User: The target is the probable rubredoxin HupI from Rhizobium leguminosarum bv. viciae, and the binder is an antibody Fv.

Target sequence: MSAFENFGKRETVSDDRMECGICWHVYDPAEGDPVWQIPPGTPFSNLTEDWRCPNCDALQSKFMRLGDGR

Starting design: VH: QVQLVESGGGVVRPGRSLRLSCAASGFTFDDYSMNWVRQAPGKGLEWVAYITQYSEFIYYRDSVKGRFTISRDDSKNTLYLQMNSLRTEDTAVYYCARDSKVYDGRSPTGMKMDVWGLGTTVTVSS VL: DIVMTQSPLSLSVTPGEPASISCRSSQSLLHLNGYNALDWYLQKPGHSPQLLIYLASERDSGVPDRFSGSGSGTEYTLKISRVEAEDVGVYYCMQSFRLPATFGQGTKLEIK

Modelled complex:
């Protein structure tokens, strides 16, 4: 399996919200991202590689998982 | 009741190291992001470093990056700042501050530093 | 980094009179959720800073209602409707829109 399989195995499809560490913006999969026209129901791992925080333009690597109960 | 107390300040020569501690009490330390903020004598406030719950994200002001390390030990309710290669411009009172995150009901926005420690003085001089 | 500029840098106020402090940011602090990520802090002489206002206009718990904040985007104001002796100190605005968090230079408020 190519880089896609390794990438996919490190990223689980999840409903967890993701928080930008730079500006604290929360990506909520249930709501998507209207600025980037990402539909509701899109997991963070399914975002296009060029997606950036719509609030502060931070890279996806700056986001952290909020997890259950957060 | 809710309290933050810094320690570990002192007088050192340039190039030396100090480790600051910030002891928390009266709240669930694990639930909060934490900051270091400093104030040079006669000057204003300057944010230094930030660490999230579980140390998942850490950020530094550019002038200390590579020299300072923020860390936390949640089992001891303690925040740390390891300061290496100290310079005279690092002379300041160092405060720790709790971030109580600001929410709009769906998304948190910004940070708000609602609890501050008493400060510890670091003097770097030849 | 977002630059925060306060004015005036000092003011002297007769007790019972109003005071107003301005804060300008080098870029908008308006968050996508509609909140302005601007805080106000007071440092009384010999004390650590204390939070007064967050989200531009929300008073922190225990802050007297004579303190009010307003503004949007790049311009913000802290007002004290009737200055009391206990209000003496240095007022700082701070942007919490993004890291690194940055403070204004401070405004020293004195009585008289």
């Amino acid at each position: 399996m190519s880089a896609f399989e390794n990438f996919g195995k490190r990223e689980t499809v999840s409903d967890d919200r993701m928080e930008c560490g730079i500006c604290w913006h929360v990506y909520d999969p249930a709501e998507g991202d209207p600025v980037w026209q990402i539909p509701p129901g899109t997991p963070f791992s399914n975002l296009t590689e060029d997606w950036r925080c719509p609030n502060c333009d931070a890279l996806q690597s700056k986001f952290m998982r909020l997890g259950d109960g957060r | 009741q809710v309290q933050l107390v810094e320690s570990g300040g002192g007088v050192v020569r340039p190039g030396r190291s100090l480790r600051l501690s910030c002891a928390a009490s009266g709240f669930t330390f694990d639930d909060y992001s934490m900051n270091w903020v400093r104030q040079a004598p006669g000057k204003g406030l300057e944010w230094v470093a930030y660490i999230t719950q579980y140390s998942e994200f850490i950020y530094y002001r550019d002038s200390v990056k590579g020299r300072f390390t923020i860390s936390r030990d949640d089992s001891k309710n303690t925040l740390y700042l390891q300061m290496n290669s100290l310079r005279t411009e690092d002379t300041a009172v160092y405060y720790c501050a709790r971030d109580s995150k600001v929410y709009d009901g769906r998304s948190p926005t910004g940070m708000k530093m609602d609890v501050w420690g008493l400060g510890t003085t670091v003097t770097v001089s030849s | 980094d977002i630059v925060m500029t306060q004015s005036p840098l000092s003011l002297s106020v007769t007790p019972g009179e109003p005071a107003s402090i301005s804060c300008r940011s080098s870029q908008s602090l308006l968050h996508l959720n509609g909140y302005n990520a601007l805080d106000w802090y007071l440092q009384k002489p010999g004390h650590s800073p204390q939070l007064l206002i967050y989200l531009a206009s929300e008073r922190d718990s225990g802050v007297p209602d004579r303190f009010s904040g307003s503004g949007s985007g790049t311009e913000y104001t802290l007002k004290i409707s009737r200055v009391e002796a206990e209000d003496v100190g240095v007022y700082y605005c701070m942007q919490s829109f993004r890291l690194p968090a940055t403070f204004g230079q401070g405004t020293k408020l004195e009585i008289k």

What site does the antibody cover?

Model: It covers a strand carrying target W24, H25 and V26, with neighbouring strands and loops. Heavy-chain Y50 and M111 and light-chain L99 surround target W24. The heavy chain also reaches target E19, I22 and M64, while the light chain meets the loop around target N55. Numbering runs sequentially along each chain. All structures and changes in binding here are predictions, not measurements.

User: How does a variant with heavy-chain E56D and light-chain R98K fare?

Model: It scores slightly below the start, which remains the best design so far. In CDR-H2, the shorter aspartate rests against target M64, which glutamate only grazes. In CDR-L3, lysine still lies against target I22 and C23 but loses arginine's hydrogen bond to the target C56 backbone. Neither mutation can be blamed separately.

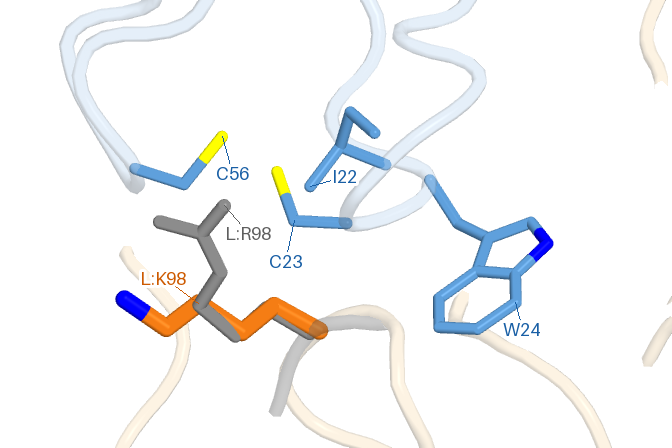
Light-chain R98K beside target I22, C23 and C56, with the old side chain gray, the new one orange and target residues blue. The close-ups each come from a single predicted structure, whose polar contacts are dashed; some don't hold up in repeat predictions, and the text doesn't count them.

User: What about heavy-chain F57L and R106H?

Model: This pair is predicted to bind more weakly than the start. Leucine in CDR-H2 gives up the ring's contact with target I22 and meets M64 instead. Histidine in CDR-H3 keeps the backbone hydrogen bond to target R17 but loses the salt bridge to E31. Either loss could matter.

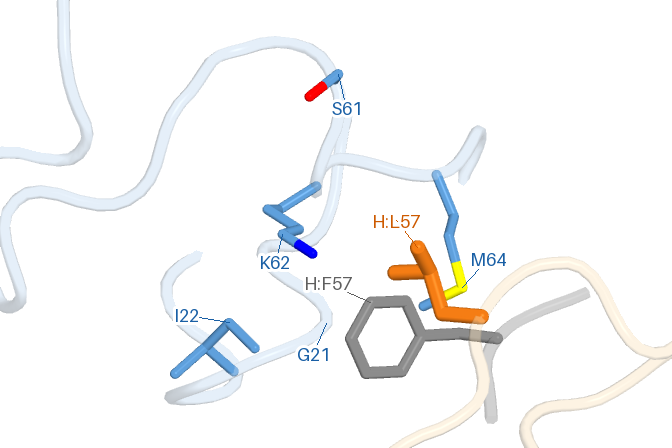
Heavy-chain F57L near target G21, I22, K62 and M64.

User: And heavy-chain E56Q, R106K and G110W with light-chain L32Q?

Model: That variant scores far below the start. The antibody cannot be placed reliably, so its new contacts are unknown. Beforehand, light-chain L32 lies against target P54 and N55, and heavy-chain G110 skims target C23 and W24. A tryptophan there might crowd the site, but that is conjecture.

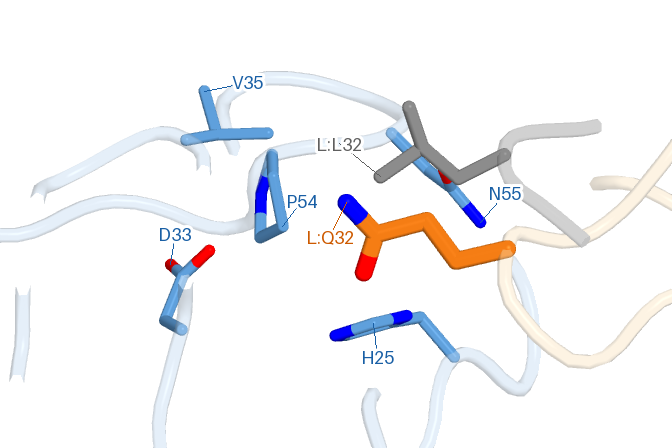
Light-chain L32Q with target H25, P54 and N55.

User: What happens with light-chain H31N and R98K?

Model: The variant is predicted to bind more tightly and becomes the best design so far. In CDR-L1, histidine touches target H25 and hydrogen-bonds to N55, whereas asparagine only brushes N55. The lysine again keeps target I22 and C23 and loses the bond to C56. These thinner contacts do not explain the gain.

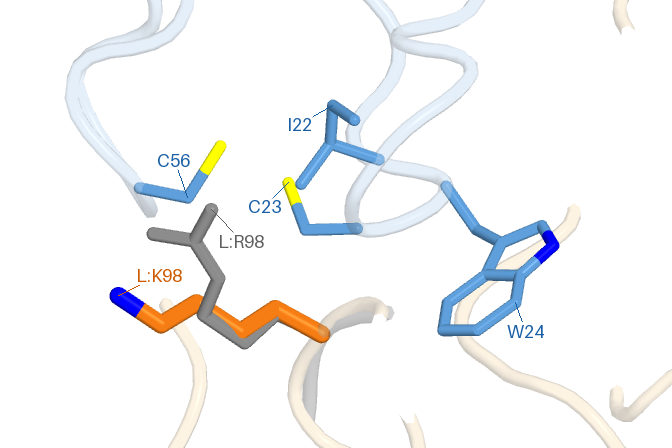
Light-chain R98K alongside target I22, C23, W24 and C56.

User: Building on that, what does heavy-chain F57H do?

Model: It is expected to hurt badly and is dropped. Phenylalanine covers target G21, I22 and K62; histidine keeps K62 and picks up M64 but leaves the other two. Since this is the only mutation, the position clearly matters, probably because a smaller, more polar ring suits the hydrophobic surface around target I22 poorly.

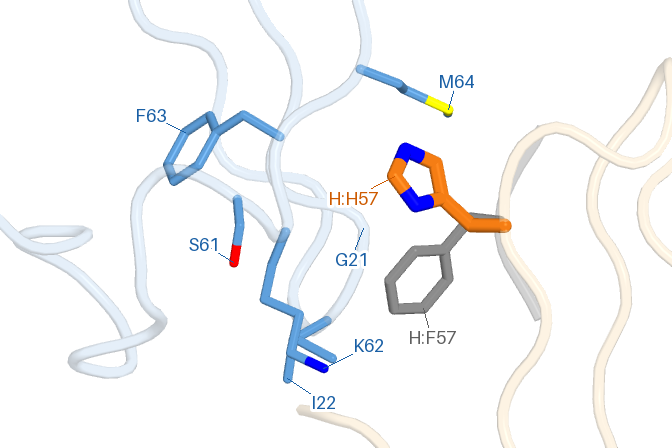
Heavy-chain F57H near target G21, I22, K62 and M64.

User: How about heavy-chain E56D, D99N, K101R and S107M?

Model: This scores about level with the best design so far, which stays. The new aspartate meets target M64. In CDR-H3, arginine preserves the salt bridge to target E19 and adds contact with L66, but approaches the positively charged R70. Methionine forfeits serine's hydrogen bond to target R17, and heavy-chain position 99 hardly engages either way. Gains and losses may cancel.

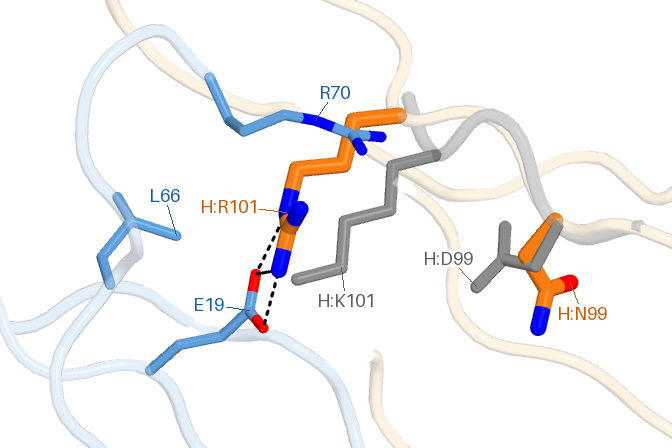
Heavy-chain K101R and D99N near target E19, L66 and R70, with the old binder laid onto the new pose.

User: What of heavy-chain R106D with light-chain F97Y, K98R and L99F?

Model: Binding is predicted to be far weaker, and the variant is set aside. There is no dependable structure to interpret. Before the mutations, heavy-chain R106 contacts target R17 and R70, while the CDR-L3 residues span target N55, C23, I22 and W24. Larger rings may fit that stretch poorly, though no single cause is isolated.

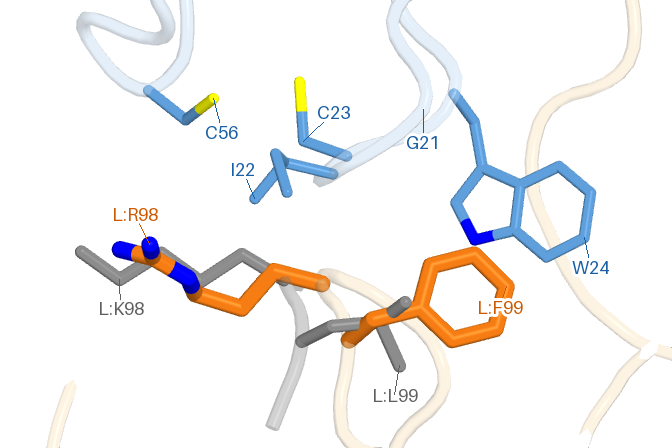
Light-chain L99F and K98R with target I22, C23, W24 and C56.

User: Suppose the mutations are heavy-chain E56D, K101R, S107M and M111R.

Model: That scores slightly above the best design so far, and all four carry forward. Aspartate settles against target M64, heavy-chain R101 retains the salt bridge to target E19, and methionine trades the bond to target R17 for nonpolar contact with V26. Heavy-chain R111 lies against target W24, as its predecessor does. The similar earlier variant has D99N and lacks M111R, so either difference could account for the edge.

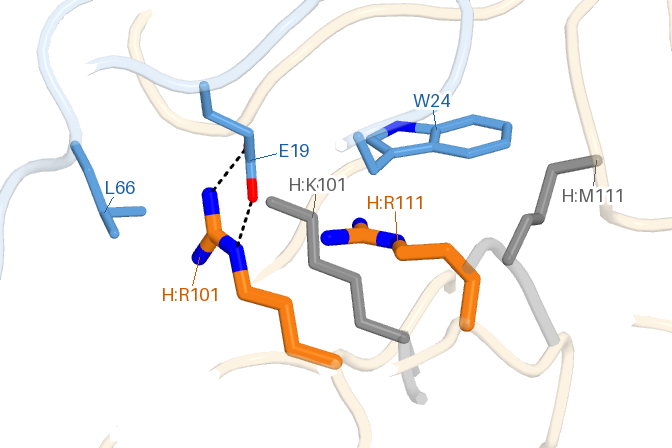
Heavy-chain K101R and M111R beside target E19, W24 and L66.

User: What do heavy-chain R106D and light-chain E58D change?

Model: Predicted binding is essentially unchanged, and neither is kept. Heavy-chain position 106 holds target R17 through a backbone hydrogen bond, which may be why reversing its charge is tolerated here. Light-chain position 58, in CDR-L2, has no lasting contact with the target in either form.

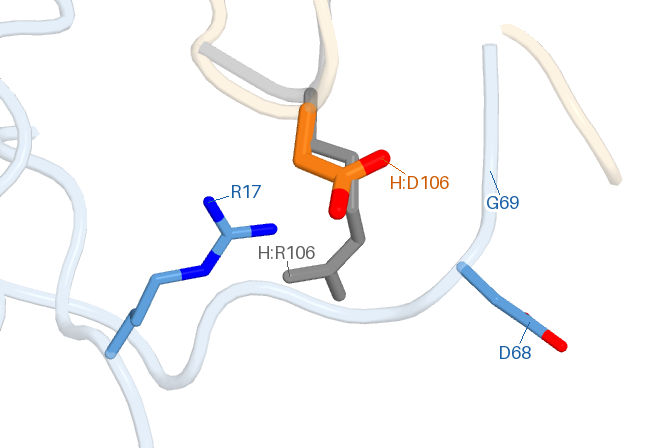
Heavy-chain R106D near target R17, D68 and G69.

User: And heavy-chain D56E with light-chain L32N?

Model: Together they are expected to hurt, so both are dropped. Glutamate loosens the contact with target M64. In CDR-L1, asparagine retains target H25 and N55 but loses leucine's contact with P54. A proline ring plausibly prefers a nonpolar neighbour, although the two effects cannot be separated.

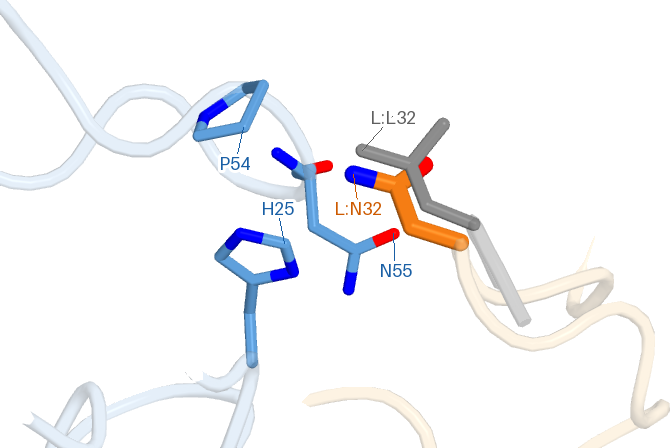
Light-chain L32N beside target H25, P54 and N55.

User: What does light-chain A101L do alone?

Model: It is predicted to bind slightly more tightly and becomes the best design so far. Alanine at this CDR-L3 position makes no consistent contact, while leucine reaches target W24. The longer hydrophobic side chain probably fills spare room beside the indole ring.

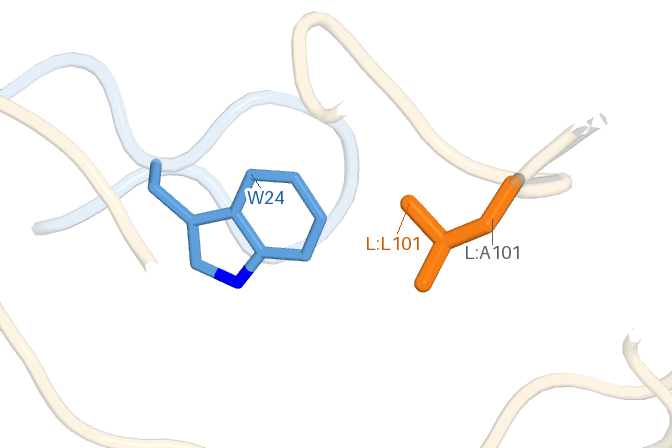
Light-chain A101L next to target W24.

User: How does heavy-chain M107Y compare?

Model: It scores below the best design so far. Tyrosine abandons methionine's contact with target V26 and hydrogen-bonds to E31. Neighbouring heavy-chain R106 gains salt bridges to target D28 and E31, but CDR-H3 loses its hold on target R17 and L66. The new polar contacts apparently fail to make up for what is lost.

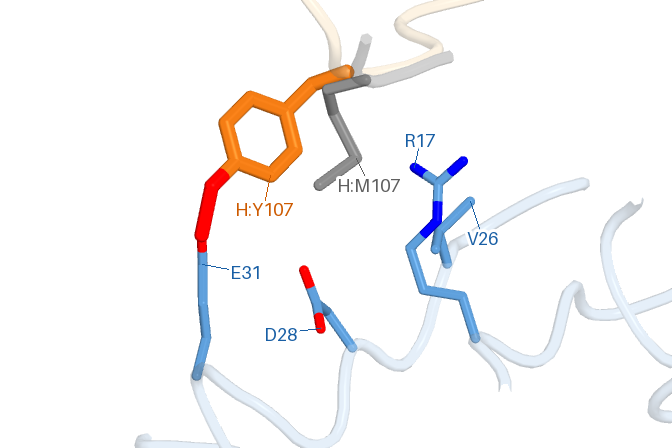
Heavy-chain M107Y among target R17, V26, D28 and E31.

User: What about heavy-chain Q53E, P108M and R111E with light-chain L101I?

Model: This variant is predicted to bind far more weakly and is discarded. The antibody sits differently on the target. Heavy-chain position 108 moves from target V26 and L66 to G21 and K62. Heavy-chain R111, which by now pairs with target E19 as well as touching W24, becomes a glutamate paired with target K62. The isoleucine misses target W24, and heavy-chain position 53 loses its faint contact with target R70. Removing the rigid proline or reversing the charge might drive the shift.

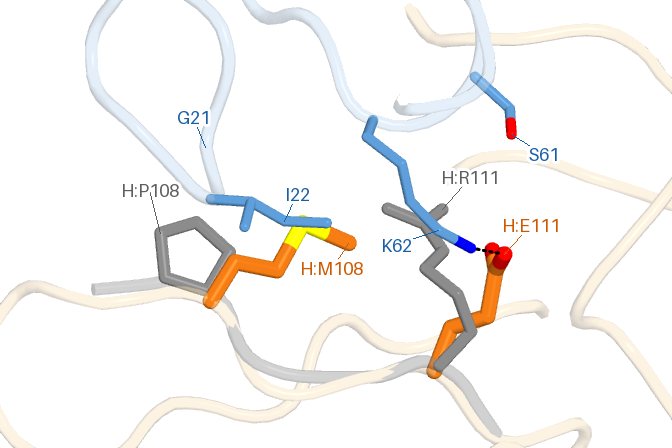
Heavy-chain P108M and R111E near target G21, I22 and K62, with the old binder laid onto the new pose.

User: And heavy-chain R101K and R106Y with light-chain L32R and K98R?

Model: The combination scores far below the best design so far. The mutated positions largely keep their partners, so contacts explain little of the drop. In CDR-L1, arginine hydrogen-bonds to the target P54 backbone, replacing leucine's backbone bond to N55, and light-chain F97 also parts from target N55.

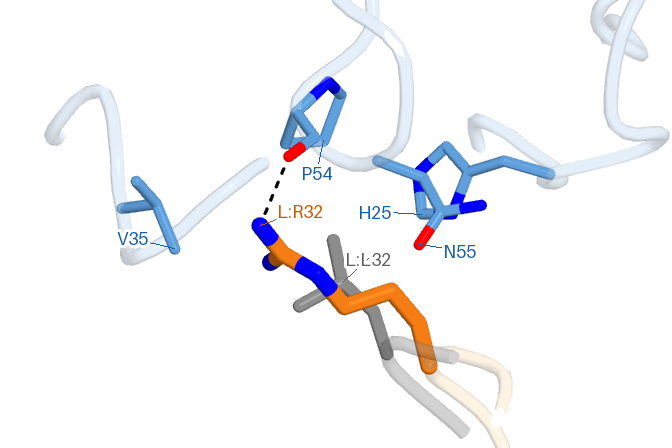
Light-chain L32R beside target H25, P54 and N55.

User: What if only heavy-chain R101K and R106Y are made?

Model: The pair is expected to hurt, though less severely, and is not kept. Lysine holds the salt bridge to target E19 but shifts from L66 toward the like-charged R70. Tyrosine loses the backbone bond to target R17, and heavy-chain M107 and P108 come away from target V26. The milder drop suggests that the two light-chain mutations together add harm in the previous variant.

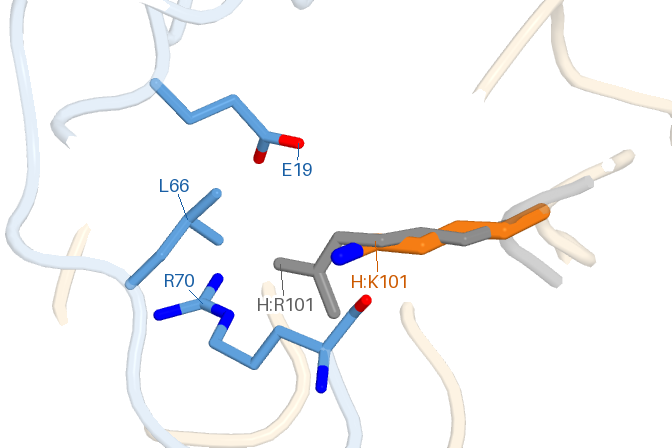
Heavy-chain R101K near target E19, L66 and R70.

User: Which design is best overall?

Model: It is the one carrying heavy-chain E56D, K101R, S107M and M111R with light-chain H31N, R98K and A101L. It is predicted to bind far more tightly than the start, and its interface is modelled with confidence.

Final design: VH: QVQLVESGGGVVRPGRSLRLSCAASGFTFDDYSMNWVRQAPGKGLEWVAYITQYSDFIYYRDSVKGRFTISRDDSKNTLYLQMNSLRTEDTAVYYCARDSRVYDGRMPTGRKMDVWGLGTTVTVSS VL: DIVMTQSPLSLSVTPGEPASISCRSSQSLLNLNGYNALDWYLQKPGHSPQLLIYLASERDSGVPDRFSGSGSGTEYTLKISRVEAEDVGVYYCMQSFKLPLTFGQGTKLEIK

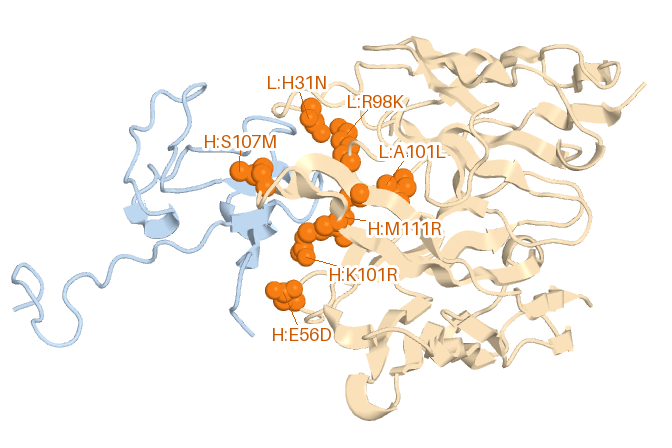
The final complex, with the target pale blue, the binder pale orange and side chains that differ from the start as orange spheres.

User: What does this target want from a binder?

Model: The predictions favor enclosing target W24, here with heavy-chain Y50 and R111 and light-chain L99 and L101, and covering the nonpolar patches nearby. Single mutations give the clearest evidence: phenylalanine over histidine at heavy-chain 57 beside target I22, methionine over tyrosine at heavy-chain 107 beside target V26, and, slightly, leucine over alanine at light-chain 101.

Combined mutations more tentatively favor arginines at heavy-chain 101 and 111 facing target E19, aspartate at heavy-chain 56 by target M64, proline at heavy-chain 108, and leucine at light-chain 32 against target P54. Light-chain N31 and K98 are favored as a pair.

The predictions argue against trading nonpolar contact for extra salt bridges. Added bulk at heavy-chain 110 or light-chain 99, and an acid at heavy-chain 111, also deserve caution, though each appears only alongside other mutations.